The surface covered by the binder lay on a thioredoxin domain-containing protein from the grasses (Poaceae). It comprised the loop bearing the Trp-Cys-Gly-Pro-Cys motif, a nearby helix flanked by loops with hydrophobic and charged side chains, and parts of the leucine- and proline-rich N-terminal region.

Target sequence: MARRLCRLPRLLLPLAAAPKHQPRLPAIPALNPSPAARLRPSSSPTPTPSLPAFPRLFSSSSAGDSSMVVVGSADSYEDIHAKVQAEKLPAVFYYTAVWCGPCRAMAPVIEKMSRQYPKIPVYKVDIDMEGLGTRLSNLKIFSIPTFHFYHKGEKSSEVVGADVKKLEAAMESLHKQQ

The starting design was a helical minibinder of 65 residues: QLPEDIREAIRRTLASGDESQEFFFFYLVLQNRFGISHRAIKRIRRGYNADTRRAIVRFLRSLLQ

Predicted starting complex, target first:
């Protein structure tokens, strides 16, 4: 009997079509509760320090200012993505994680590109933000770092992995189309 | 059977030998297929060690069978 594939944005549609317990989760040590009643590390949210912004109090240097925008939440990400499409804007979406070694290697390159092409916003998206998993699957982002390039509100190209030459070429190409 | 693009992504991930790619793909699978909470995935990240990596690699390989 052919399994009906779910057309939802789930990464592993055939596994989602099986009973939830059909494929057994491997024994991941962090998923198995300790039989000893040990004190678990409690998650303590560390409040991000927020200093009052002083817009336009300092003379900002227009030369060398970066177009990098750190996306602060999944809701902000969705708003930005919708605005890029609706207003037919150029954009680069840069999918990364703090724990990702190849991502750290690419950070200085994309930061340089964001200063070199200040009219092209670069949206830094930490994949560890809550609420992104379905979107990442829908976009078929299966590895990091990944860079998606938007021209006139539509994805026109991508760079997957830590490929400096491709990243530089894609940024220049997008810039030339503006 | 998994879609071919996902099977190919698993093969590339396993061939890379890169812990970051292994964990990222595992994270996507746990969240999308098993509905594991973001908090639980962070707990796995915090406790990450050589045993964790071996279990993740074994799990990813099992998806190709």
């Amino acid at each position: 009997m052919a399994r009906r594939l779910c057309r939802l944005p789930r990464l592993l549609l055939p596994l989602a079509a099986a009973p939830k317990h059909q494929p057994r989760l491997p024994a991941i040590p962090a998923l198995n509760p300790s039989p000893a009643a040990r004190l678990r590390p409690s998650s303590s949210p560390t409040p991000t320090p927020s200093l009052p912004a002083f817009p336009r109090l300092f003379s900002s240097s227009s030369a060398g200012d970066s177009s990098m925008v750190v996306v602060g939440s999944a809701d902000s990400y969705e708003d930005i993505h919708a605005k890029v499409q609706a207003e037919k804007l150029p954009a680069v979406f840069y999918y990364t994680a703090v724990w990702c070694g190849p991502c750290r290697a690419m950070a200085p390159v994309i930061e340089k590109m964001s200063r070199q092409y200040p009219k092209i916003p670069v949206y830094k998206v930490d994949i560890d933000m809550e609420g992104l998993g379905t979107r990442l699957s829908n976009l078929k982002i299966f590895s990091i770092p990944t860079f998606h390039f938007y021209h006139k509100g539509e994805k026109s190209s991508e760079v997957v992995g830590a490929d400096v030459k491709k990243l530089e070429a894609a940024m220049e190409s997008l810039h030339k189309q503006q | 059977q998994l879609p071919e693009d996902i099977r190919e992504a698993i093969r590339r991930t396993l061939a890379s030998g890169d812990e970051s790619q292994e964990f990222f793909f595992f994270y996507l699978v746990l969240q999308n297929r098993f509905g594991i909470s973001h908090r639980a995935i962070k707990r796995i990240r915090r406790g990450y060690n050589a045993d964790t990596r071996r279990a993740i690699v074994r799990f990813l390989r099992s998806l190709l069978q």

All structures were modelled, and whether a substitution strengthened, weakened or maintained binding was decided by computation, without measurement. Each step modified the best design so far, the incumbent, and was compared with it.

The first step changed Gln21 to Asn in the binder's second helix and was predicted to strengthen binding. Both amides rested against target Ser143 and hydrogen-bonded to the backbone of Ile144, but asparagine also packed against Ile144. The shorter side chain may have allowed a closer fit. The pose shifted, bringing binder Thr52 against target Ile28, and this variant became the incumbent.

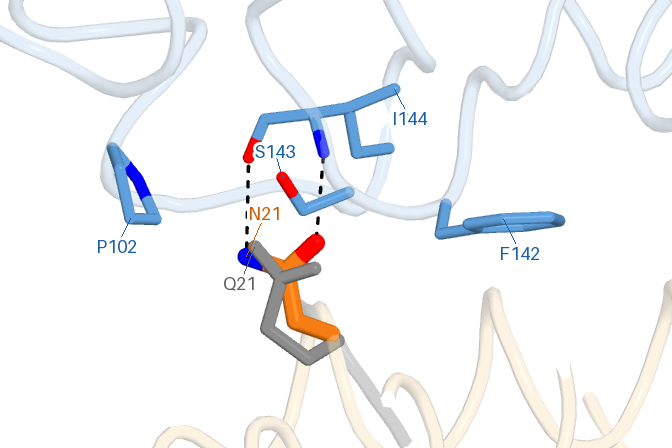
Gln21 to Asn beside target Phe142, Ser143 and Ile144, with the old side chain gray, the new one orange and target residues blue. Dashes in these pictures mark polar contacts in a single prediction; the discussion ignores those that don't recur across predictions.

Changing Thr52 to Gly in the fourth helix gave a design that greatly underperformed in silico. Glycine only grazed target Ile28, and binder Asn21 lost its packing on Ile144, although new polar contacts formed elsewhere. Glycine's flexibility may have loosened the helix, and Thr52 was kept.

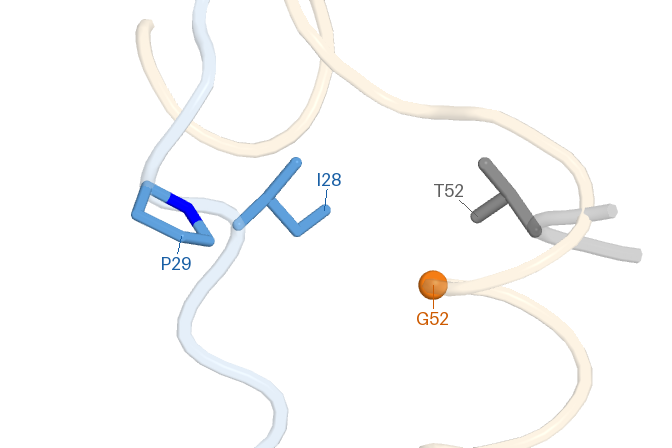
Thr52 to Gly beside target Ile28 and Pro29.

Asp18 to Lys, in a loop, and Phe26 to Asp, in the second helix, were together predicted to weaken binding severely. Asp18 had scarcely reached target Pro102, whereas Phe26 had lain against target Ile28. The variant could not be placed reliably, so its contacts were unknown. A charge at a hydrophobic position was a plausible cause, but the two effects were not separated.

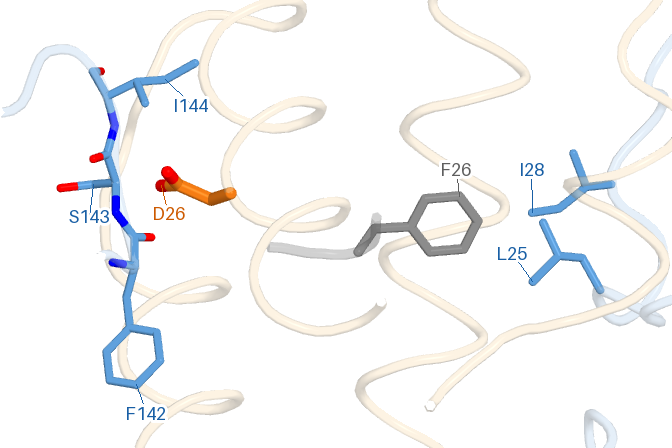
Phe26 to Asp, laid onto the incumbent's pose, with target Leu25, Ile28 and Phe142.

The next step combined Phe25 to Met in the second helix with Asp51 to Glu in the fourth, and it outperformed the incumbent in silico. Methionine preserved the contact with target Phe142, while position 51 had no stable target partner before or after. As the pose adjusted, binder Asp5, Ile44 and Phe59 met target Phe142, Leu15 and Pro9, respectively, and packing on target Ile28 was lost. Flexible methionine may have fitted Phe142 more easily than a rigid ring, although glutamate's greater helix propensity could also have contributed. Both substitutions were carried forward.

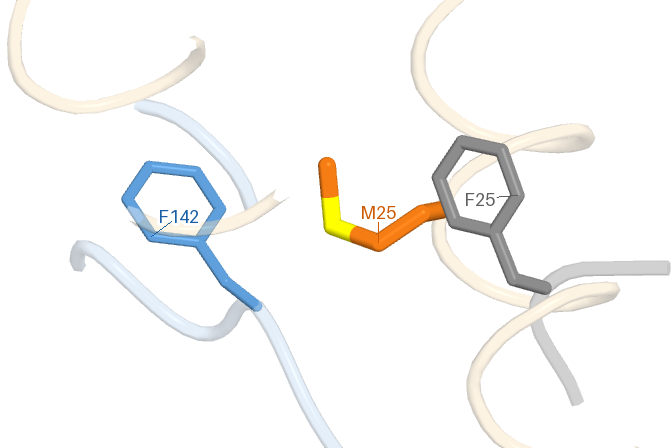
Phe25 to Met beside target Phe142.

Ala55 to Tyr, in the fourth helix, left predicted binding essentially unchanged. Alanine had touched target Leu11; tyrosine instead met Pro9, which binder Phe59 relinquished. The larger ring apparently just exchanged contacts, and it was not adopted.

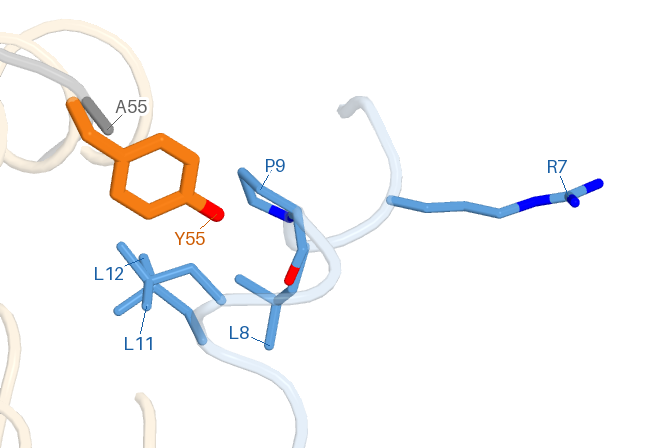
Ala55 to Tyr near target Pro9, Leu11 and Leu12.

With Asn21 to Ser and Phe59 to Asp, the design was expected to be a much weaker binder. In the incumbent, Asn21 had bonded to the backbone of target Ile144, and Phe59, in the fourth helix, had covered target Pro9. No dependable model of the new complex emerged. Serine may have been too short, or aspartate too polar, for these roles.

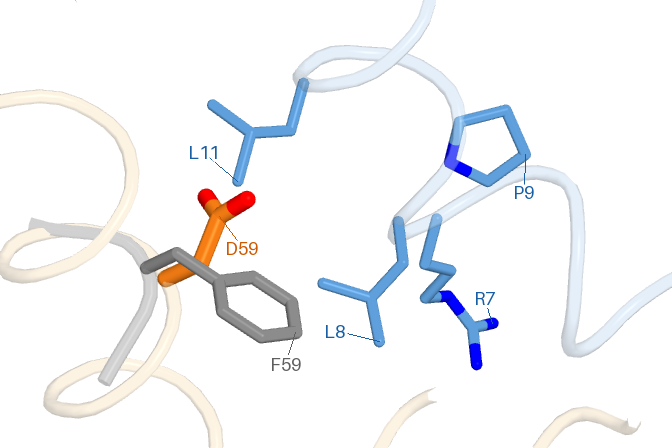
Phe59 to Asp near target Leu8, Pro9 and Leu11.

A design changing Phe24 to Leu, in the second helix, performed about as well as the incumbent in silico. The ring had occupied a largely hydrophobic target patch formed by Ile127, Leu136 and Ile141 through Ile144, of which leucine reached only Phe142 through Ile144. Binder Ser20 lost its hydrogen bond to target Gly101, but new bonds, including one from binder Asn21 to target Ser143, may have compensated. Phe24 was retained.

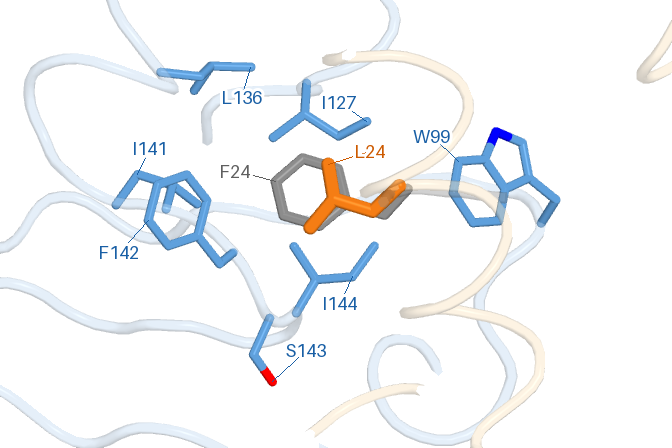
Phe24 to Leu among target Ile127, Leu136, Phe142 and Ile144.

Ser20 to Glu and Tyr27 to Phe, both in the second helix, were jointly predicted to weaken binding sharply. Serine had nestled against target Trp99 and Cys100 and bonded to the Gly101 backbone, whereas glutamate touched Pro102 instead. Phenylalanine packed against target Ile127 and Asp128 but, lacking a hydroxyl, lost tyrosine's bond to the Ile127 backbone. Either the bulkier, charged residue at position 20 or the missing hydroxyl could have been responsible.

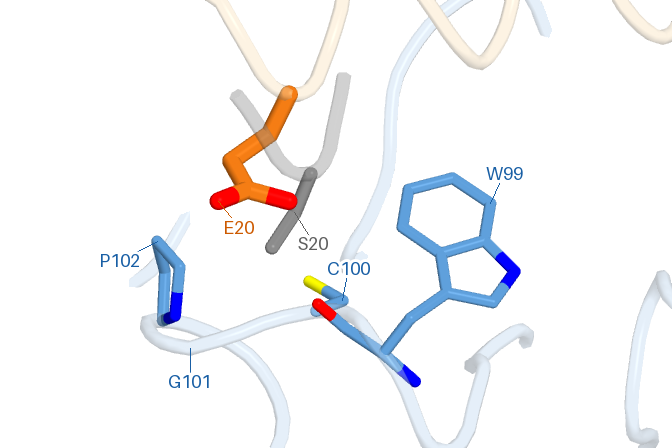
Ser20 to Glu beside target Trp99, Cys100, Gly101 and Pro102.

The step from Arg45 to Tyr, in the third helix, underperformed in silico by a wide margin. Both side chains lay against target Trp99, but the binder moved and lost packing on target Leu11 and Leu15. The local contacts did not explain so large a penalty, although arginine's charge may have suited the electron-rich indole ring.

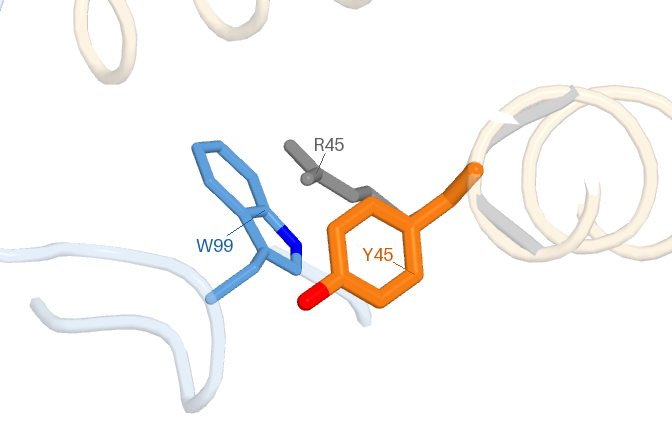
Arg45 to Tyr beside target Trp99, with the old binder laid onto the new pose.

Ile6 to Ala in the first helix, paired with Arg43 to Glu in the third, was predicted to preserve binding. Alanine still reached target Phe142, and position 43 remained marginal, brushing target Ala30 instead of Leu15 and Pro23. Gains and losses along the target's N-terminal region seemingly balanced, and the incumbent stood.

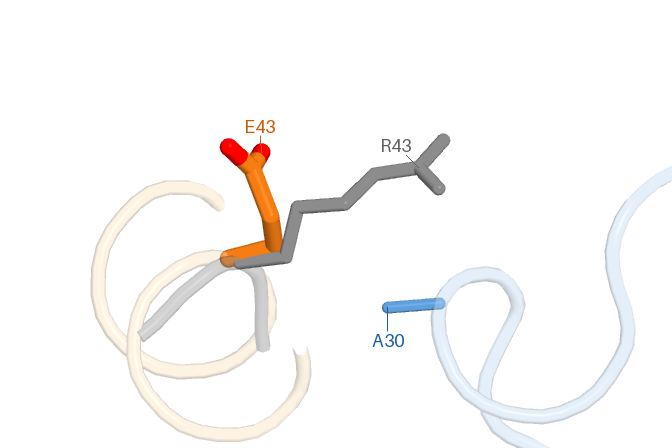
Arg43 to Glu near target Ala30, with the old binder laid onto the new pose.

The variant carrying Asn32 to Asp in the second helix and Arg45 to Pro in the third was expected to be a weaker binder. Asparagine had hydrogen-bonded to target Ser137 and the backbones of Gly133 and Thr134; aspartate, lacking the amide donor, kept only the Ser137 bond. Proline, which tends to disrupt helices, lost contact with target Trp99. Binder Arg46 took over that contact and formed a salt bridge with target Asp128, perhaps explaining why the penalty was milder than with Tyr45.

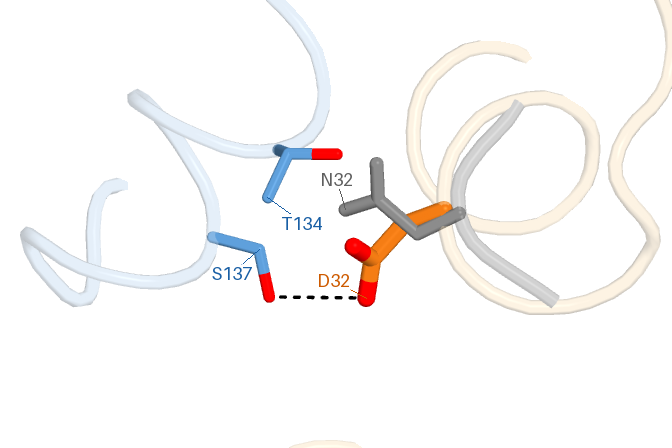
Asn32 to Asp beside target Thr134 and Ser137, with the old binder laid onto the new pose.

Ala9 to Phe, in the first helix, together with Phe24 to Leu, heavily underperformed in silico. Position 9 still touched target Phe142, but binder Asp5 no longer did, and Leu24 again covered less of its patch. Because Leu24 alone had been neutral, the result implicated Phe9, at least in this combination, possibly through crowding at Phe142.

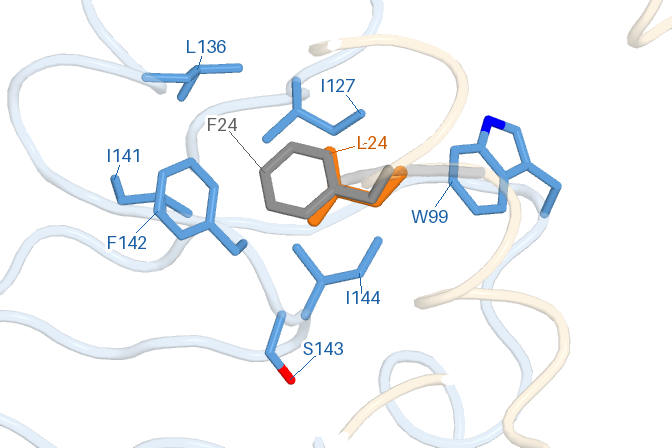
Phe24 to Leu with target Ile127, Phe142, Ser143 and Ile144.

Phe24 to Trp made little difference to predicted binding. The indole covered much of the same patch and hydrogen-bonded to the backbone of target Ile141, but no longer reached Ile144. The site thus appeared to accept hydrophobic side chains of several sizes, and phenylalanine stayed.

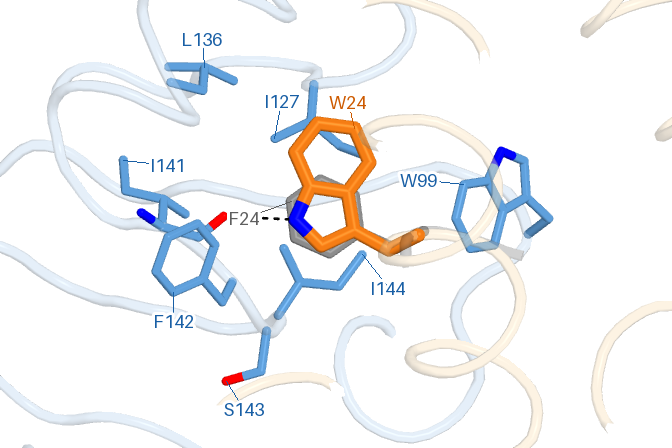
Phe24 to Trp among target Ile127, Leu136, Ile141 and Phe142.

Combining Ser20 to Asn with Tyr27 to Arg gave what was expected to be a far weaker binder. Arginine kept the bond to the target Ile127 backbone and added a salt bridge with Asp128. Asparagine remained against target Trp99 and Cys100 but lost the Gly101 bond, while binder Leu28 parted from target Leu136. Suspicion fell on the enlargement of position 20, shared with the earlier glutamate variant, although neither step isolated it.

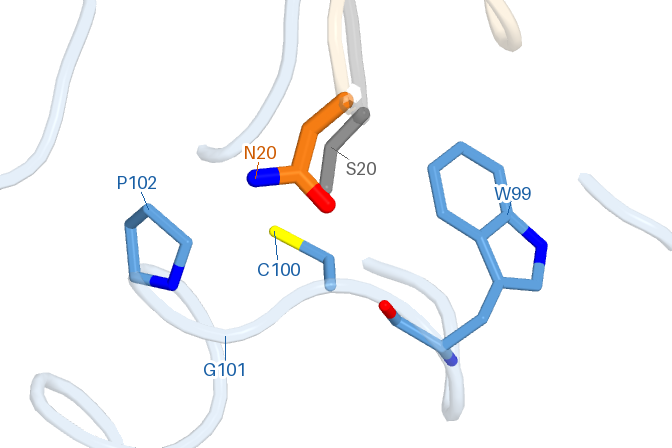
Ser20 to Asn beside target Trp99, Cys100 and Gly101.

Tyr27 to Gln and Leu30 to Ala, both in the second helix, were together predicted to strengthen binding. Glutamine maintained the bond to the target Ile127 backbone and hydrogen-bonded to Asp128, against which tyrosine had only rested. Position 30 made no persistent target contact in either form, and binder Asn32 lost its bond to target Ser137. The contacts pointed to glutamine as a good match for this acidic loop, but an indirect effect of alanine could not be excluded. Both substitutions were kept.

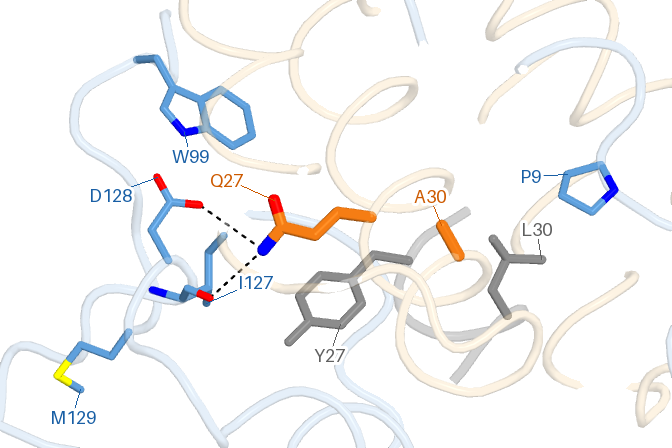
Tyr27 to Gln and Leu30 to Ala with target Trp99, Ile127, Asp128 and Met129.

This variant was the best overall and far outperformed the starting design in silico. It carried Gln21 to Asn, Phe25 to Met, Tyr27 to Gln, Leu30 to Ala and Asp51 to Glu, and its interface was modelled with confidence.

Final sequence: QLPEDIREAIRRTLASGDESNEFFMFQLVAQNRFGISHRAIKRIRRGYNAETRRAIVRFLRSLLQ

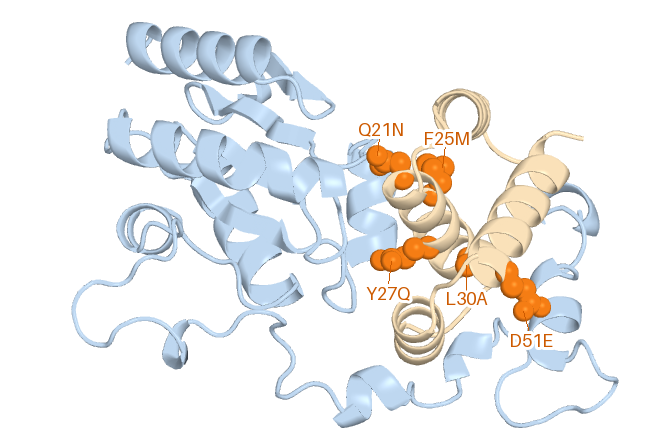
The final complex, with the target pale blue, the binder pale orange and side chains differing from the start as orange spheres.

Taken together, the predictions favored an interface carried by the binder's second helix. Its center called for a hydrophobic residue at position 24, where Phe, Leu and Trp served similarly, with Met25, Leu28 and a small residue at position 9 surrounding target Phe142. Around this center, the preferred designs used neutral polar side chains to bond to the target's backbone: Ser20 to Gly101, Asn21 to Ile144, Gln27 to Ile127, and Asn32 to Gly133 and Thr134. Arginine was preferred at position 45, against target Trp99, whereas contacts with the target's N-terminal region varied and were a poor guide. The predictions disfavored glycine at binder position 52, tyrosine at 45 and, alongside Leu24, phenylalanine at 9. Less certainly, because the substitutions came in pairs, they also argued against larger residues at 20, proline at 45, and aspartate at 26, 32 or 59.